# Side Chains at a Nanobody Interface: A Worked Example on a DUF3303 Domain Protein

The target is a DUF3303 domain-containing protein from Flavobacteriales, and the binder is a nanobody, numbered sequentially along the chain shown.

Target sequence: MNRRIKLLWDFRGPAAKETAKHHAIHLKDFVKKEALALDIVGSNDLSEFHSVAFMVVEESMMIQIRDALLPHRGEVYVE

Starting nanobody sequence: QVQLQESGGGLVQAGGSLRLSCAASGTGLIVDEMGWYRQAPGKERELVASITTLGRTKYADSVKGRFTISRDNAKNTVYLQMNSLKPEDTAVYYCAVDAFSLGRLEPLRKYWGQGTQVTVSS

Structure prediction before any mutation:
């Protein structure tokens, strides 16, 4: 079973939106540098003072990426 | 601030082996590419080996087949296993680490260790 995991970074406070967008740039650079097949990266605003950056990874890669990029949480990704 | 702790250098006879280590630490630190550069007297600093977060490696032609780079992402530590050492490998070896701080609007920056002497005698 080839599950995909959405890794999430939470940013809070008055700079949350800008910080999440900036982190998504780092994540996009990571995808390119590592030549990952999945290129599902971005940021979302959950509220005025809470935004997330996200990156979707294959489950087989999840532990390596978690240990390196330190996401705050993860969830199963369904398209 | 990023701190780099290097170890593992020294004096060794030709044909011998050494293993270098470099641990990166800092508040909220995300470590990207890590590697080793070296500089011999009278020469420019050159890339020896580098490794990306997920293990993609590069080696200088002069060390391929003899040196192996690896990393432990949980410890933010990079290792260089140097086998079949030659006098030409004598140099100061510098750890280099690309990193940024989680939650800050900072670019990826390259950080350098203080350097570790490796001397290979005939």
């Amino acid at each position: 079973m080839n599950r995909r995991i959405k890794l999430l970074w939470d940013f809070r406070g008055p700079a949350a939106k800008e910080t999440a967008k900036h982190h998504a740039i780092h994540l996009k650079d990571f995808v390119k540098k590592e030549a990952l097949a999945l290129d599902i990266v971005g940021s979302n605003d959950l509220s005025e003072f809470h935004s997330v950056a996200f990156m979707v990874v294959e489950e087989s890669m999840m532990i390596q990426i978690r240990d390196a990029l330190l996401p705050h949480r993860g969830e199963v990704y369904v398209e | 601030q990023v701190q780099l702790q290097e170890s593992g250098g020294g004096l060794v006879q030709a044909g011998g082996s050494l293993r270098l280590s470099c641990a990166a630490s800092g508040t909220g630190l995300i470590v990207d590419e890590m590697g080793w550069y070296r500089q011999a007297p009278g020469k420019e600093r050159e890339l020896v080996a580098s490794i990306t977060t997920l293990g993609r490696t590069k080696y200088a032609d002069s060390v391929k087949g003899r040196f192996t780079i690896s990393r432990d992402n949980a410890k933010n530590t990079v290792y260089l296993q140097m086998n079949s050492l030659k006098p030409e490998d004598t140099a100061v070896y510098y750890c280099a680490v690309d990193a940024f701080s989680l939650g800050r609007l900072e670019p990826l920056r390259k950080y350098w260790g203080q350097g570790t002497q490796v001397t290979v005698s005939s």

Every structure and every outcome below is a structure prediction model's reading of the interface, not a laboratory measurement.

## The CDR2 tip and its partners in CDR1 and CDR3

The first mutant carries a single replacement in CDR2, L54I. L54I vs. the running best, which here is the starting nanobody: predicted to be far weaker, so the starting nanobody is kept. In that design the binder's Leu54 lies against the target's Phe30, Glu34, Met61, Gln64 and Ile65, and its backbone hydrogen-bonds to the target's Glu34. With Ile54 the model no longer settles on a trustworthy arrangement, so no new contacts can be read. Leucine and isoleucine are equally nonpolar and of the same size, so the shape of the side chain is the likelier issue in this pocket.

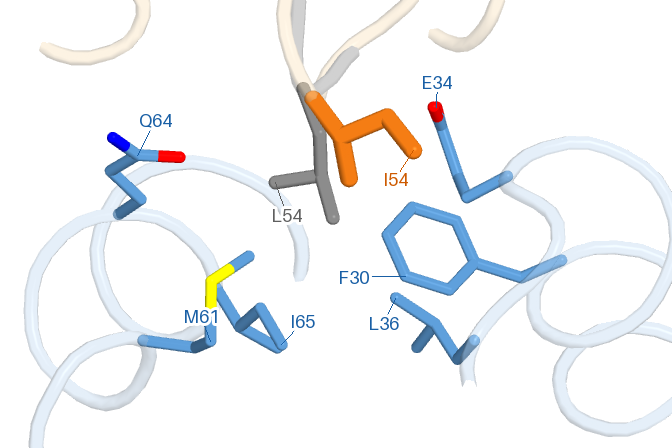
Binder position 54 with L54I laid onto the earlier design's pose, the old side chain in gray, the new one in orange, and the target's Phe30, Glu34, Leu36, Met61, Gln64 and Ile65 in blue. Each close-up shows one of several predicted models, with close polar atoms joined by dashes; the text counts only contacts that most of the models share.

The next mutant joins a CDR1 replacement, I30Y, to a CDR3 replacement, L105H. The I30Y, L105H variant is predicted to bind the target far worse, and the running best is unchanged. The binder's Ile30 rests on the target's Leu69 and Leu70; Tyr30 keeps both, adds the target's His23, and its side chain hydrogen-bonds to the backbone of the target's Leu69. The binder's Leu105 touches the target's Glu18, Thr19 and His22; His105 gives up His22 but hydrogen-bonds to both the side chain and the backbone of Thr19. The binder's Asp98 also gains a salt bridge with the target's Lys33. On paper this is a richer set of contacts, so the contacts do not explain the large predicted loss, and the pair cannot be separated here.

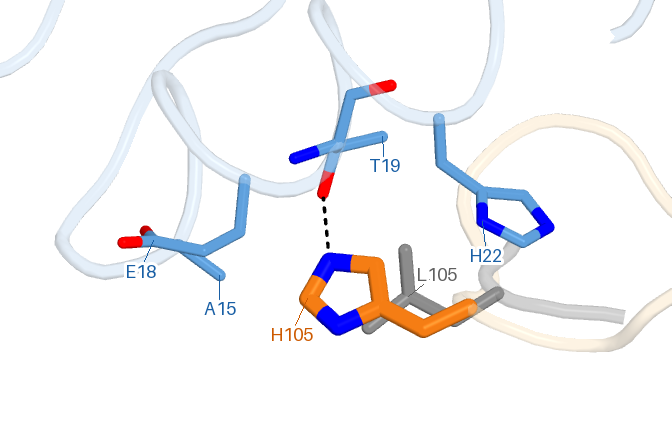
Binder position 105 with L105H, shown beside the target's Ala15, Glu18, Thr19 and His22.

Another mutant returns to CDR2 with L54S and adds L102V in CDR3. Swapping in L54S and L102V is predicted to leave the nanobody a far weaker binder of the target, and the running best stays in place. Leu54 has the nonpolar surroundings already described, while the binder's Leu102 lies against the target's Trp9 and Phe11. Neither Ser54 nor Val102 can be placed with confidence, so their contacts are unknown. Both new side chains are smaller, and serine is also polar, which probably suits the greasy surroundings of position 54 poorly; how much Val102 adds to the loss remains open.

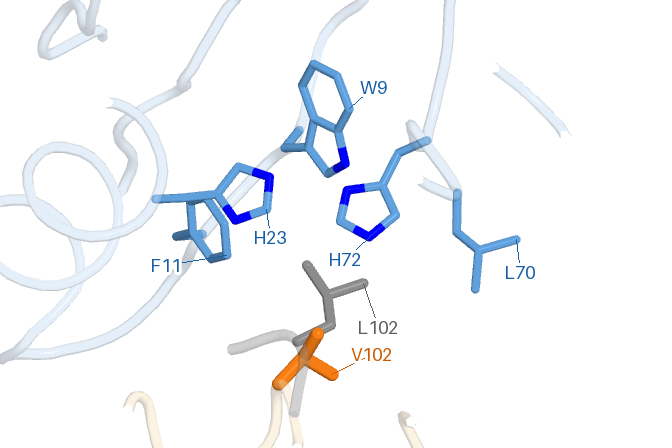
Binder position 102 with L102V laid onto the earlier design's pose, near the target's Trp9, Phe11, His23, Leu70 and His72.

T53I in CDR2 and F100L in CDR3 form the next double mutant. For T53I with F100L, the predicted binding is weakened relative to the running best, which is carried forward without them. Ile53 repeats what the binder's Thr53 does: it packs against the target's Phe30 and Ala68, and its backbone hydrogen-bonds to the target's Glu34. At position 100, Phe100 touches the target's His23 and His26, while Leu100 reaches only His26. Elsewhere, the binder's Ile30 loses the target's Leu70, the binder's Glu33 loses its salt bridge with the target's Lys33, and the backbone of the binder's Glu106 loses its hydrogen bond to the target's His26. Losing the aromatic ring beside two histidines may contribute, but the two replacements are not tested apart.

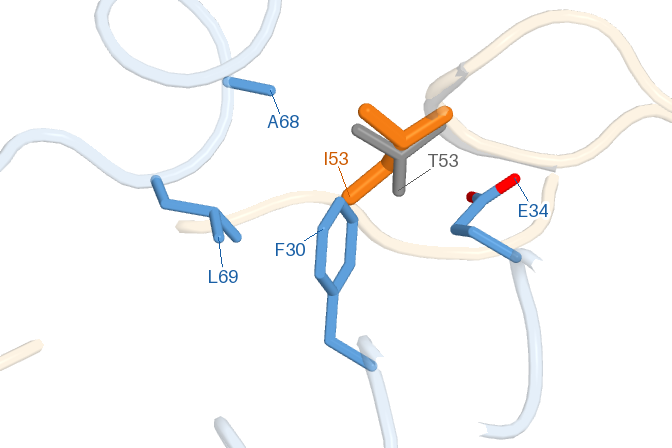
Binder position 53 with T53I, shown with the target's Phe30, Glu34, Ala68 and Leu69.

L54G in CDR2 is then combined with P107G in CDR3. The L54G, P107G mutant is flagged down, with a far lower predicted affinity, and the running best does not change. Gly54 removes the whole side chain that Leu54 directs at the target's Phe30, Glu34, Met61, Gln64 and Ile65. The binder's Pro107 makes only marginal contact with the target's His22 and His26. The model offers no dependable arrangement for either glycine. An empty position 54 is a plausible cause, since so much nonpolar contact starts there, though the share of P107G is unknown.

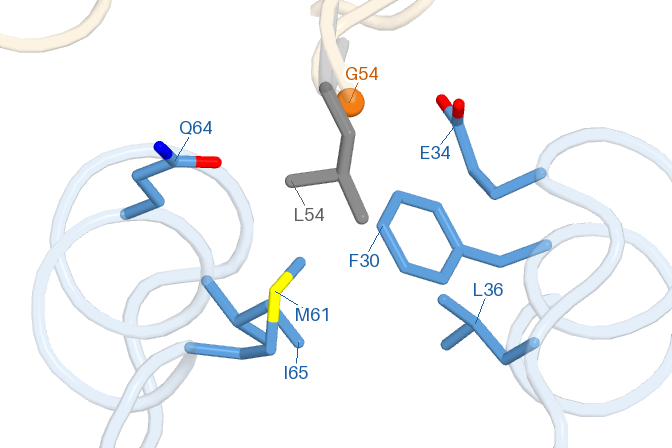
Binder position 54 with L54G laid onto the earlier design's pose, near the target's Phe30, Glu34, Leu36, Met61, Gln64 and Ile65.

## CDR1 position 32 and the CDR3 tip

D32W replaces an acidic residue of CDR1 with a large aromatic one. D32W vs. the running best: predicted to be equivalent, so the original Asp32 is retained. The binder's Asp32 packs against the target's Lys33 and forms a salt bridge with it, but it also sits near the like-charged Glu34 of the target. Trp32 gives up the charge and spreads over the target's His26, Asp29, Phe30, Lys33 and Leu69. Around it, the side chains of the binder's Arg56 and Asn73 gain hydrogen bonds to the backbones of the target's Lys33 and Gln64, and the binder's Ala74 touches the target's Asp67. In exchange, the binder's Glu33 loses its salt bridge with Lys33, and the binder's Thr53 loses the target's Ala68. The likeliest reading is a trade, with wider packing offsetting lost charge pairing.

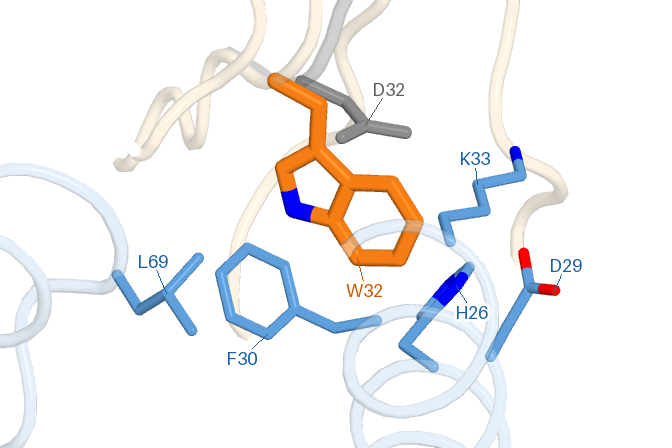
Binder position 32 with D32W, surrounded by the target's His26, Asp29, Phe30, Lys33 and Leu69.

Two neighbouring CDR3 replacements, S101Y and L102I, come together in the next mutant. The S101Y, L102I variant is predicted to bind the target better and becomes the running best. Neither Ser101 nor Tyr101 keeps a steady contact with the target. Leu102 touches the target's Trp9 and Phe11; Ile102 keeps Phe11 and exchanges Trp9 for His23. The binder's Thr53 loses its contact with the target's Ala68. This modest exchange does not account for the predicted gain, and nothing here shows which replacement deserves the credit.

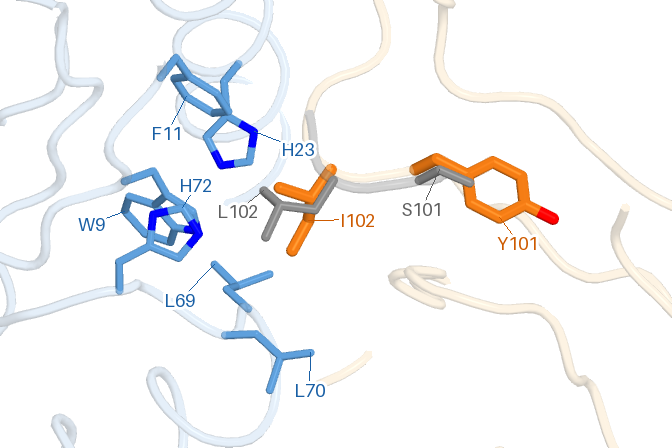
Binder positions 101 and 102 with S101Y and L102I, near the target's Trp9, Phe11, His23, Leu69, Leu70 and His72.

Built on that design, the next mutant places leucine at CDR1 position 32. Swapping in D32L is predicted to leave the nanobody a stronger binder of the target, and D32L joins S101Y and L102I in the running best. Asp32 meets the target mainly at Lys33, through packing and a salt bridge, with the target's Glu34 close enough to repel it. Leu32 lies against the target's Asp29, Phe30 and Lys33. The binder's Glu33 and Asp98 now also pack on Lys33, and Thr53 regains Ala68, while the binder's Thr52 loses its packing on Lys33. Leucine removes the like charge and suits the nonpolar face of Phe30; because Trp32 does both without a predicted gain, a moderate size probably matters too.

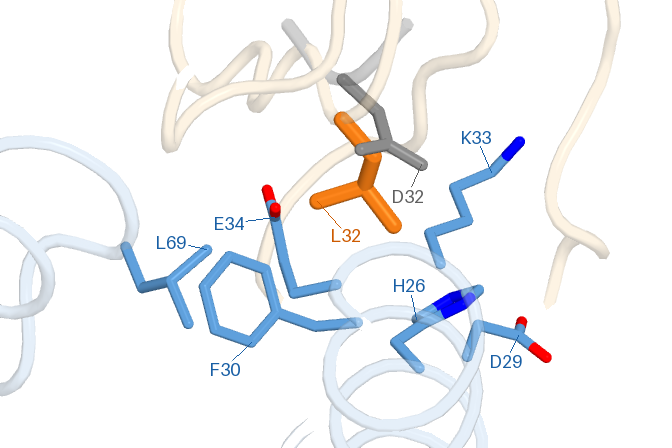
Binder position 32 with D32L, shown with the target's His26, Asp29, Phe30, Lys33, Glu34 and Leu69.

## The CDR1 face over Lys33 and the Leu69–Leu70 edge

I30Y now appears alone in CDR1. For I30Y, the predicted binding is weakened relative to the running best, so Ile30 stays. Ile30 and Tyr30 are both modelled against the target's Leu69 and Leu70, so the listed contacts do not tell them apart. Tyrosine is larger and carries a polar hydroxyl, which may be less welcome beside two leucines.

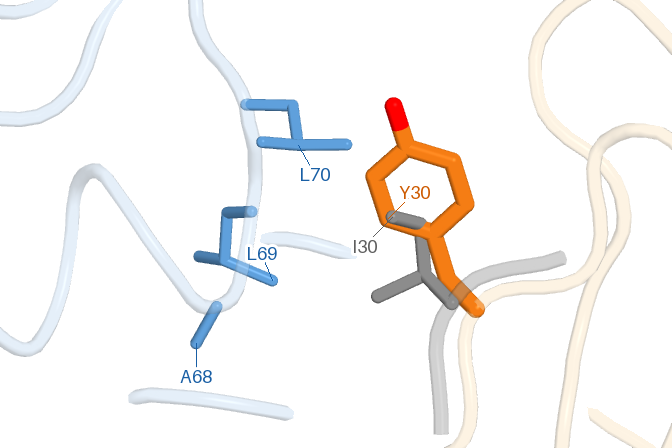
Binder position 30 with I30Y, beside the target's Ala68, Leu69 and Leu70.

L32V shortens the leucine carried at CDR1 position 32. The L32V mutant is flagged down in predicted affinity, and Leu32 is kept. Leu32 touches the target's Asp29, Phe30 and Lys33; Val32 holds on only to Lys33. The binder's Thr52 regains packing on Lys33, but the binder's Asp98 loses its packing there and the binder's Leu108 loses the target's Asp29. The smaller side chain probably covers too little of the surface around Phe30.

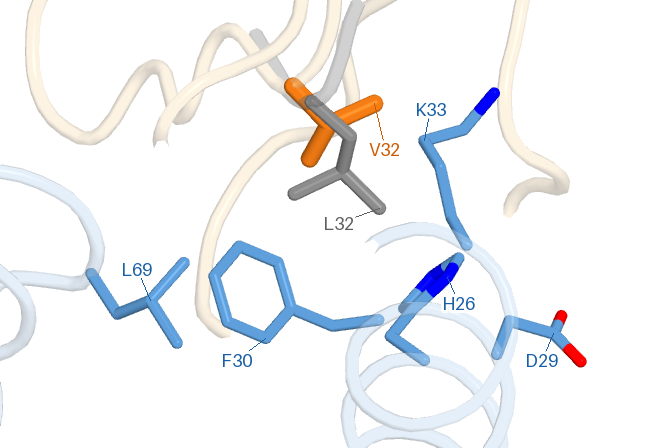
Binder position 32 with L32V, near the target's His26, Asp29, Phe30, Lys33 and Leu69.

I30A trims CDR1 position 30 to a single methyl group. I30A vs. the running best: predicted to be equivalent, and Ile30 remains. Ile30 covers the target's Leu69 and Leu70, whereas Ala30 reaches only Leu69. Elsewhere the binder's Leu54 gains the target's Leu36, and the side chain of the binder's Asn73 hydrogen-bonds to the backbone of the target's Gln64 while Asn73 also packs on Asp67. Against this, the binder's Leu32 and Leu108 both lose the target's Asp29, and Asp98 loses its packing on Lys33. The gains may balance the losses, which suggests that bulk at position 30 matters little.

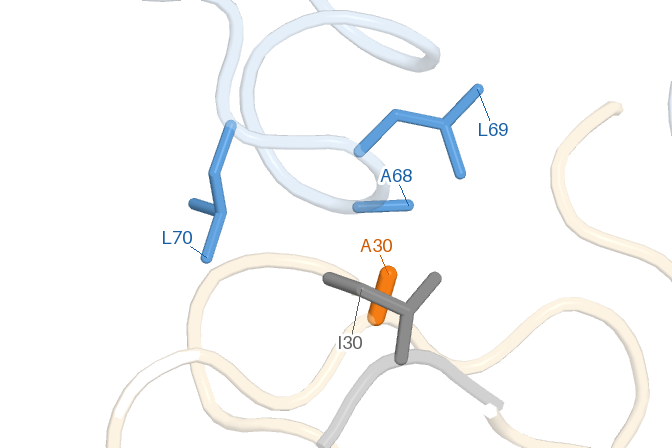
Binder position 30 with I30A, beside the target's Ala68, Leu69 and Leu70.

## The polar rim at positions 56 and 105

R56K exchanges one basic residue of CDR2 for another. The R56K variant is predicted to bind the target about as well, so Arg56 is left in place. Both Arg56 and Lys56 pack on the target's Glu34. Each is positively charged and faces an acidic residue, so the favourable charge match is probably preserved.

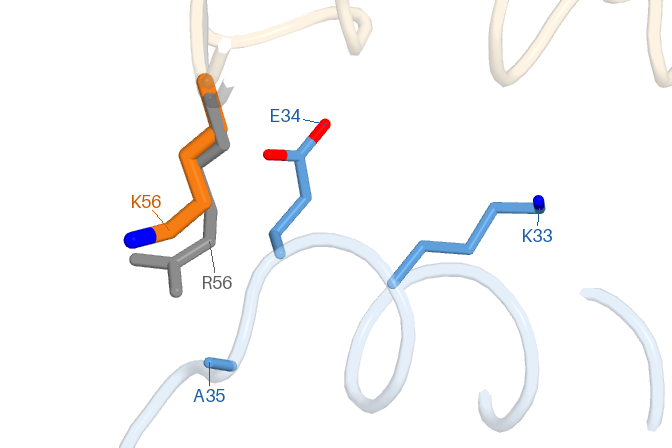
Binder position 56 with R56K, near the target's Lys33, Glu34 and Ala35.

L105Q puts a polar side chain on the CDR3 rim. Swapping in L105Q is predicted to leave the nanobody an equally good binder of the target, and Leu105 is retained. Leu105 packs on the target's Glu18, Thr19 and His22. Gln105 keeps Glu18 and His22 and replaces its packing on Thr19 with a hydrogen bond to that residue. With partners that are themselves polar, a polar side chain can plausibly stand in for a nonpolar one.

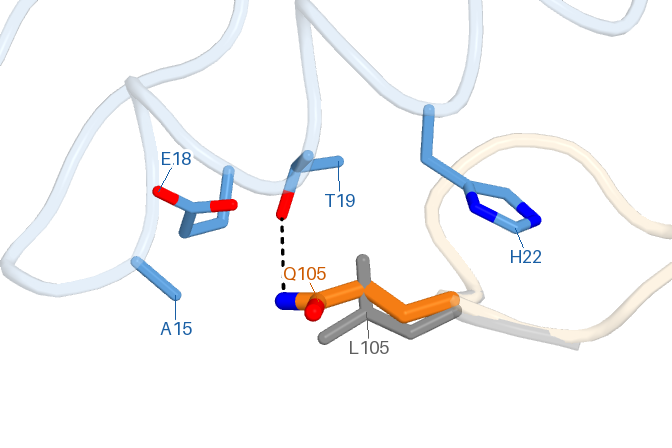
Binder position 105 with L105Q, beside the target's Ala15, Glu18, Thr19 and His22.

## The CDR3 flank and the histidine pair

I30L in CDR1 is paired with L108I in CDR3. For I30L with L108I, the predicted binding is weakened relative to the running best, and both original residues stay. Leu30 sits on the target's Leu69 and Leu70 just as Ile30 does. Position 108 shifts, from the target's Asp29 with Leu108 to His26 with Ile108. The binder's Leu54 gains Leu36, and the binder's Asn73 gains Asp67 and a side-chain hydrogen bond to the backbone of Gln64. The binder's Leu32, however, loses Asp29, Phe30 and Lys33 altogether. That lost nonpolar packing fits the predicted decline, though neither replacement can be blamed alone.

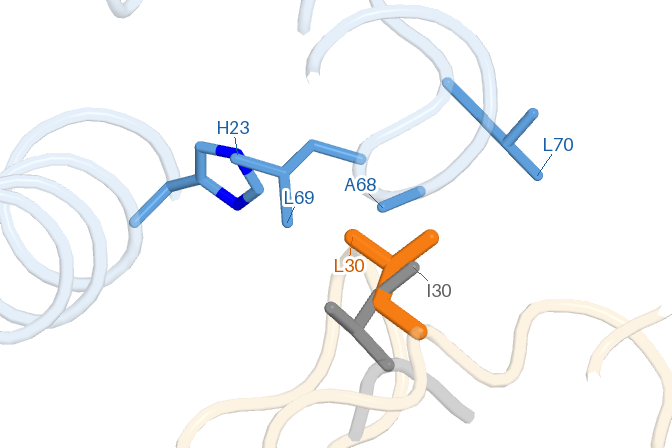
Binder position 30 with I30L, near the target's His23, Ala68, Leu69 and Leu70.

F100T tests a small polar side chain in CDR3. The F100T mutant is flagged down in predicted affinity, so Phe100 stays. Phe100 packs on the target's His23 and His26; Thr100 keeps His26, adding a hydrogen bond to it, but loses His23. The binder's Asn73 gains Ala68 and a side-chain hydrogen bond to the backbone of Gln64, and Ile102 gains Trp9. Meanwhile Asp98 loses its packing on Lys33, Leu105 loses Thr19 and Leu108 loses Asp29. One hydrogen bond probably does not make up for the missing aromatic bulk.

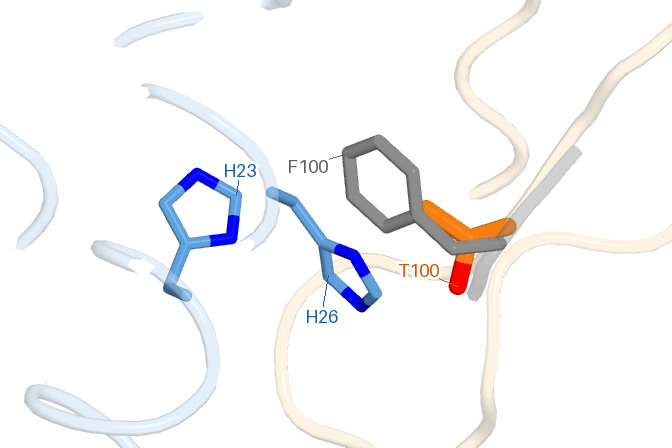
Binder position 100 with F100T, beside the target's His23 and His26.

F100R tries a long, positively charged side chain at the same place. F100R vs. the running best: predicted to be weaker, and Phe100 is kept again. Arg100 hydrogen-bonds to both of the target's histidines but packs only on His26. The binder's Asn73 gains Asp67, Ala68 and a side-chain hydrogen bond to the backbone of Gln64, while Leu32 loses Asp29 and Lys33, and Glu33 loses its packing on Lys33. Arginine is not small, so the missing aromatic, nonpolar character is the likelier shortcoming.

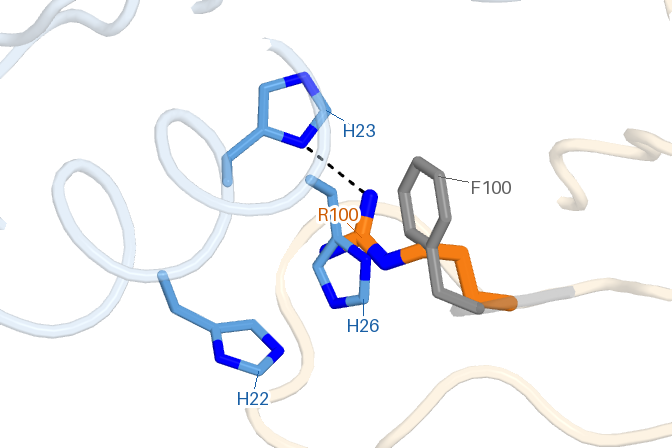
Binder position 100 with F100R, near the target's His22, His23 and His26.

## The best design and what this target wants

The best design overall carries D32L, S101Y and L102I, and is predicted to bind far better than the starting nanobody.

Final nanobody sequence: QVQLQESGGGLVQAGGSLRLSCAASGTGLIVLEMGWYRQAPGKERELVASITTLGRTKYADSVKGRFTISRDNAKNTVYLQMNSLKPEDTAVYYCAVDAFYIGRLEPLRKYWGQGTQVTVSS

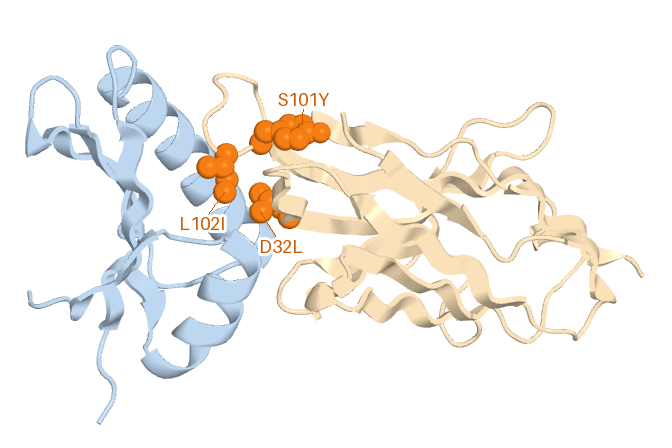
The whole final complex, with the target in pale blue, the nanobody in pale orange, and the side chains that differ from the start as orange spheres.

The predictions favor leucine at position 54, set among the target's Phe30, Glu34, Gln64 and Ile65. Isoleucine alone is predicted to be far worse there; serine and glycine fare as badly, but only alongside other replacements. Position 32 favors a nonpolar side chain of moderate size over Asp29, Phe30 and Lys33: leucine improves on aspartate, valine falls short of leucine, and tryptophan merely equals aspartate.

Position 100 favors phenylalanine against His23 and His26. Threonine and arginine are each predicted to be weaker despite their hydrogen bonds, and leucine is weaker in company with T53I. At position 30, isoleucine and alanine serve equally well beside Leu69 and Leu70, while tyrosine is best avoided; leucine remains uncertain because it was paired with L108I.

The rim is more forgiving. Position 56 accepts either basic residue opposite Glu34, and position 105 accepts leucine or glutamine near Glu18, Thr19 and His22. Histidine at 105 is unresolved, since it came with I30Y. Tyr101 and Ile102 are favored as a pair, with their separate contributions unknown.

The final model also shows the binder's Glu33 and Asp98 in salt bridges with the target's Lys33, Thr52 hydrogen-bonded to Glu34, and the backbone of Glu106 hydrogen-bonded to His22 and His26. None of these four residues is itself replaced, so keeping them is a cautious choice rather than a tested rule. Overall, the predictions favor well-fitted nonpolar side chains at the centre, an aromatic ring by the histidines and matched charges around Lys33 and Glu34, and they warn against giving up central packing for an extra hydrogen bond.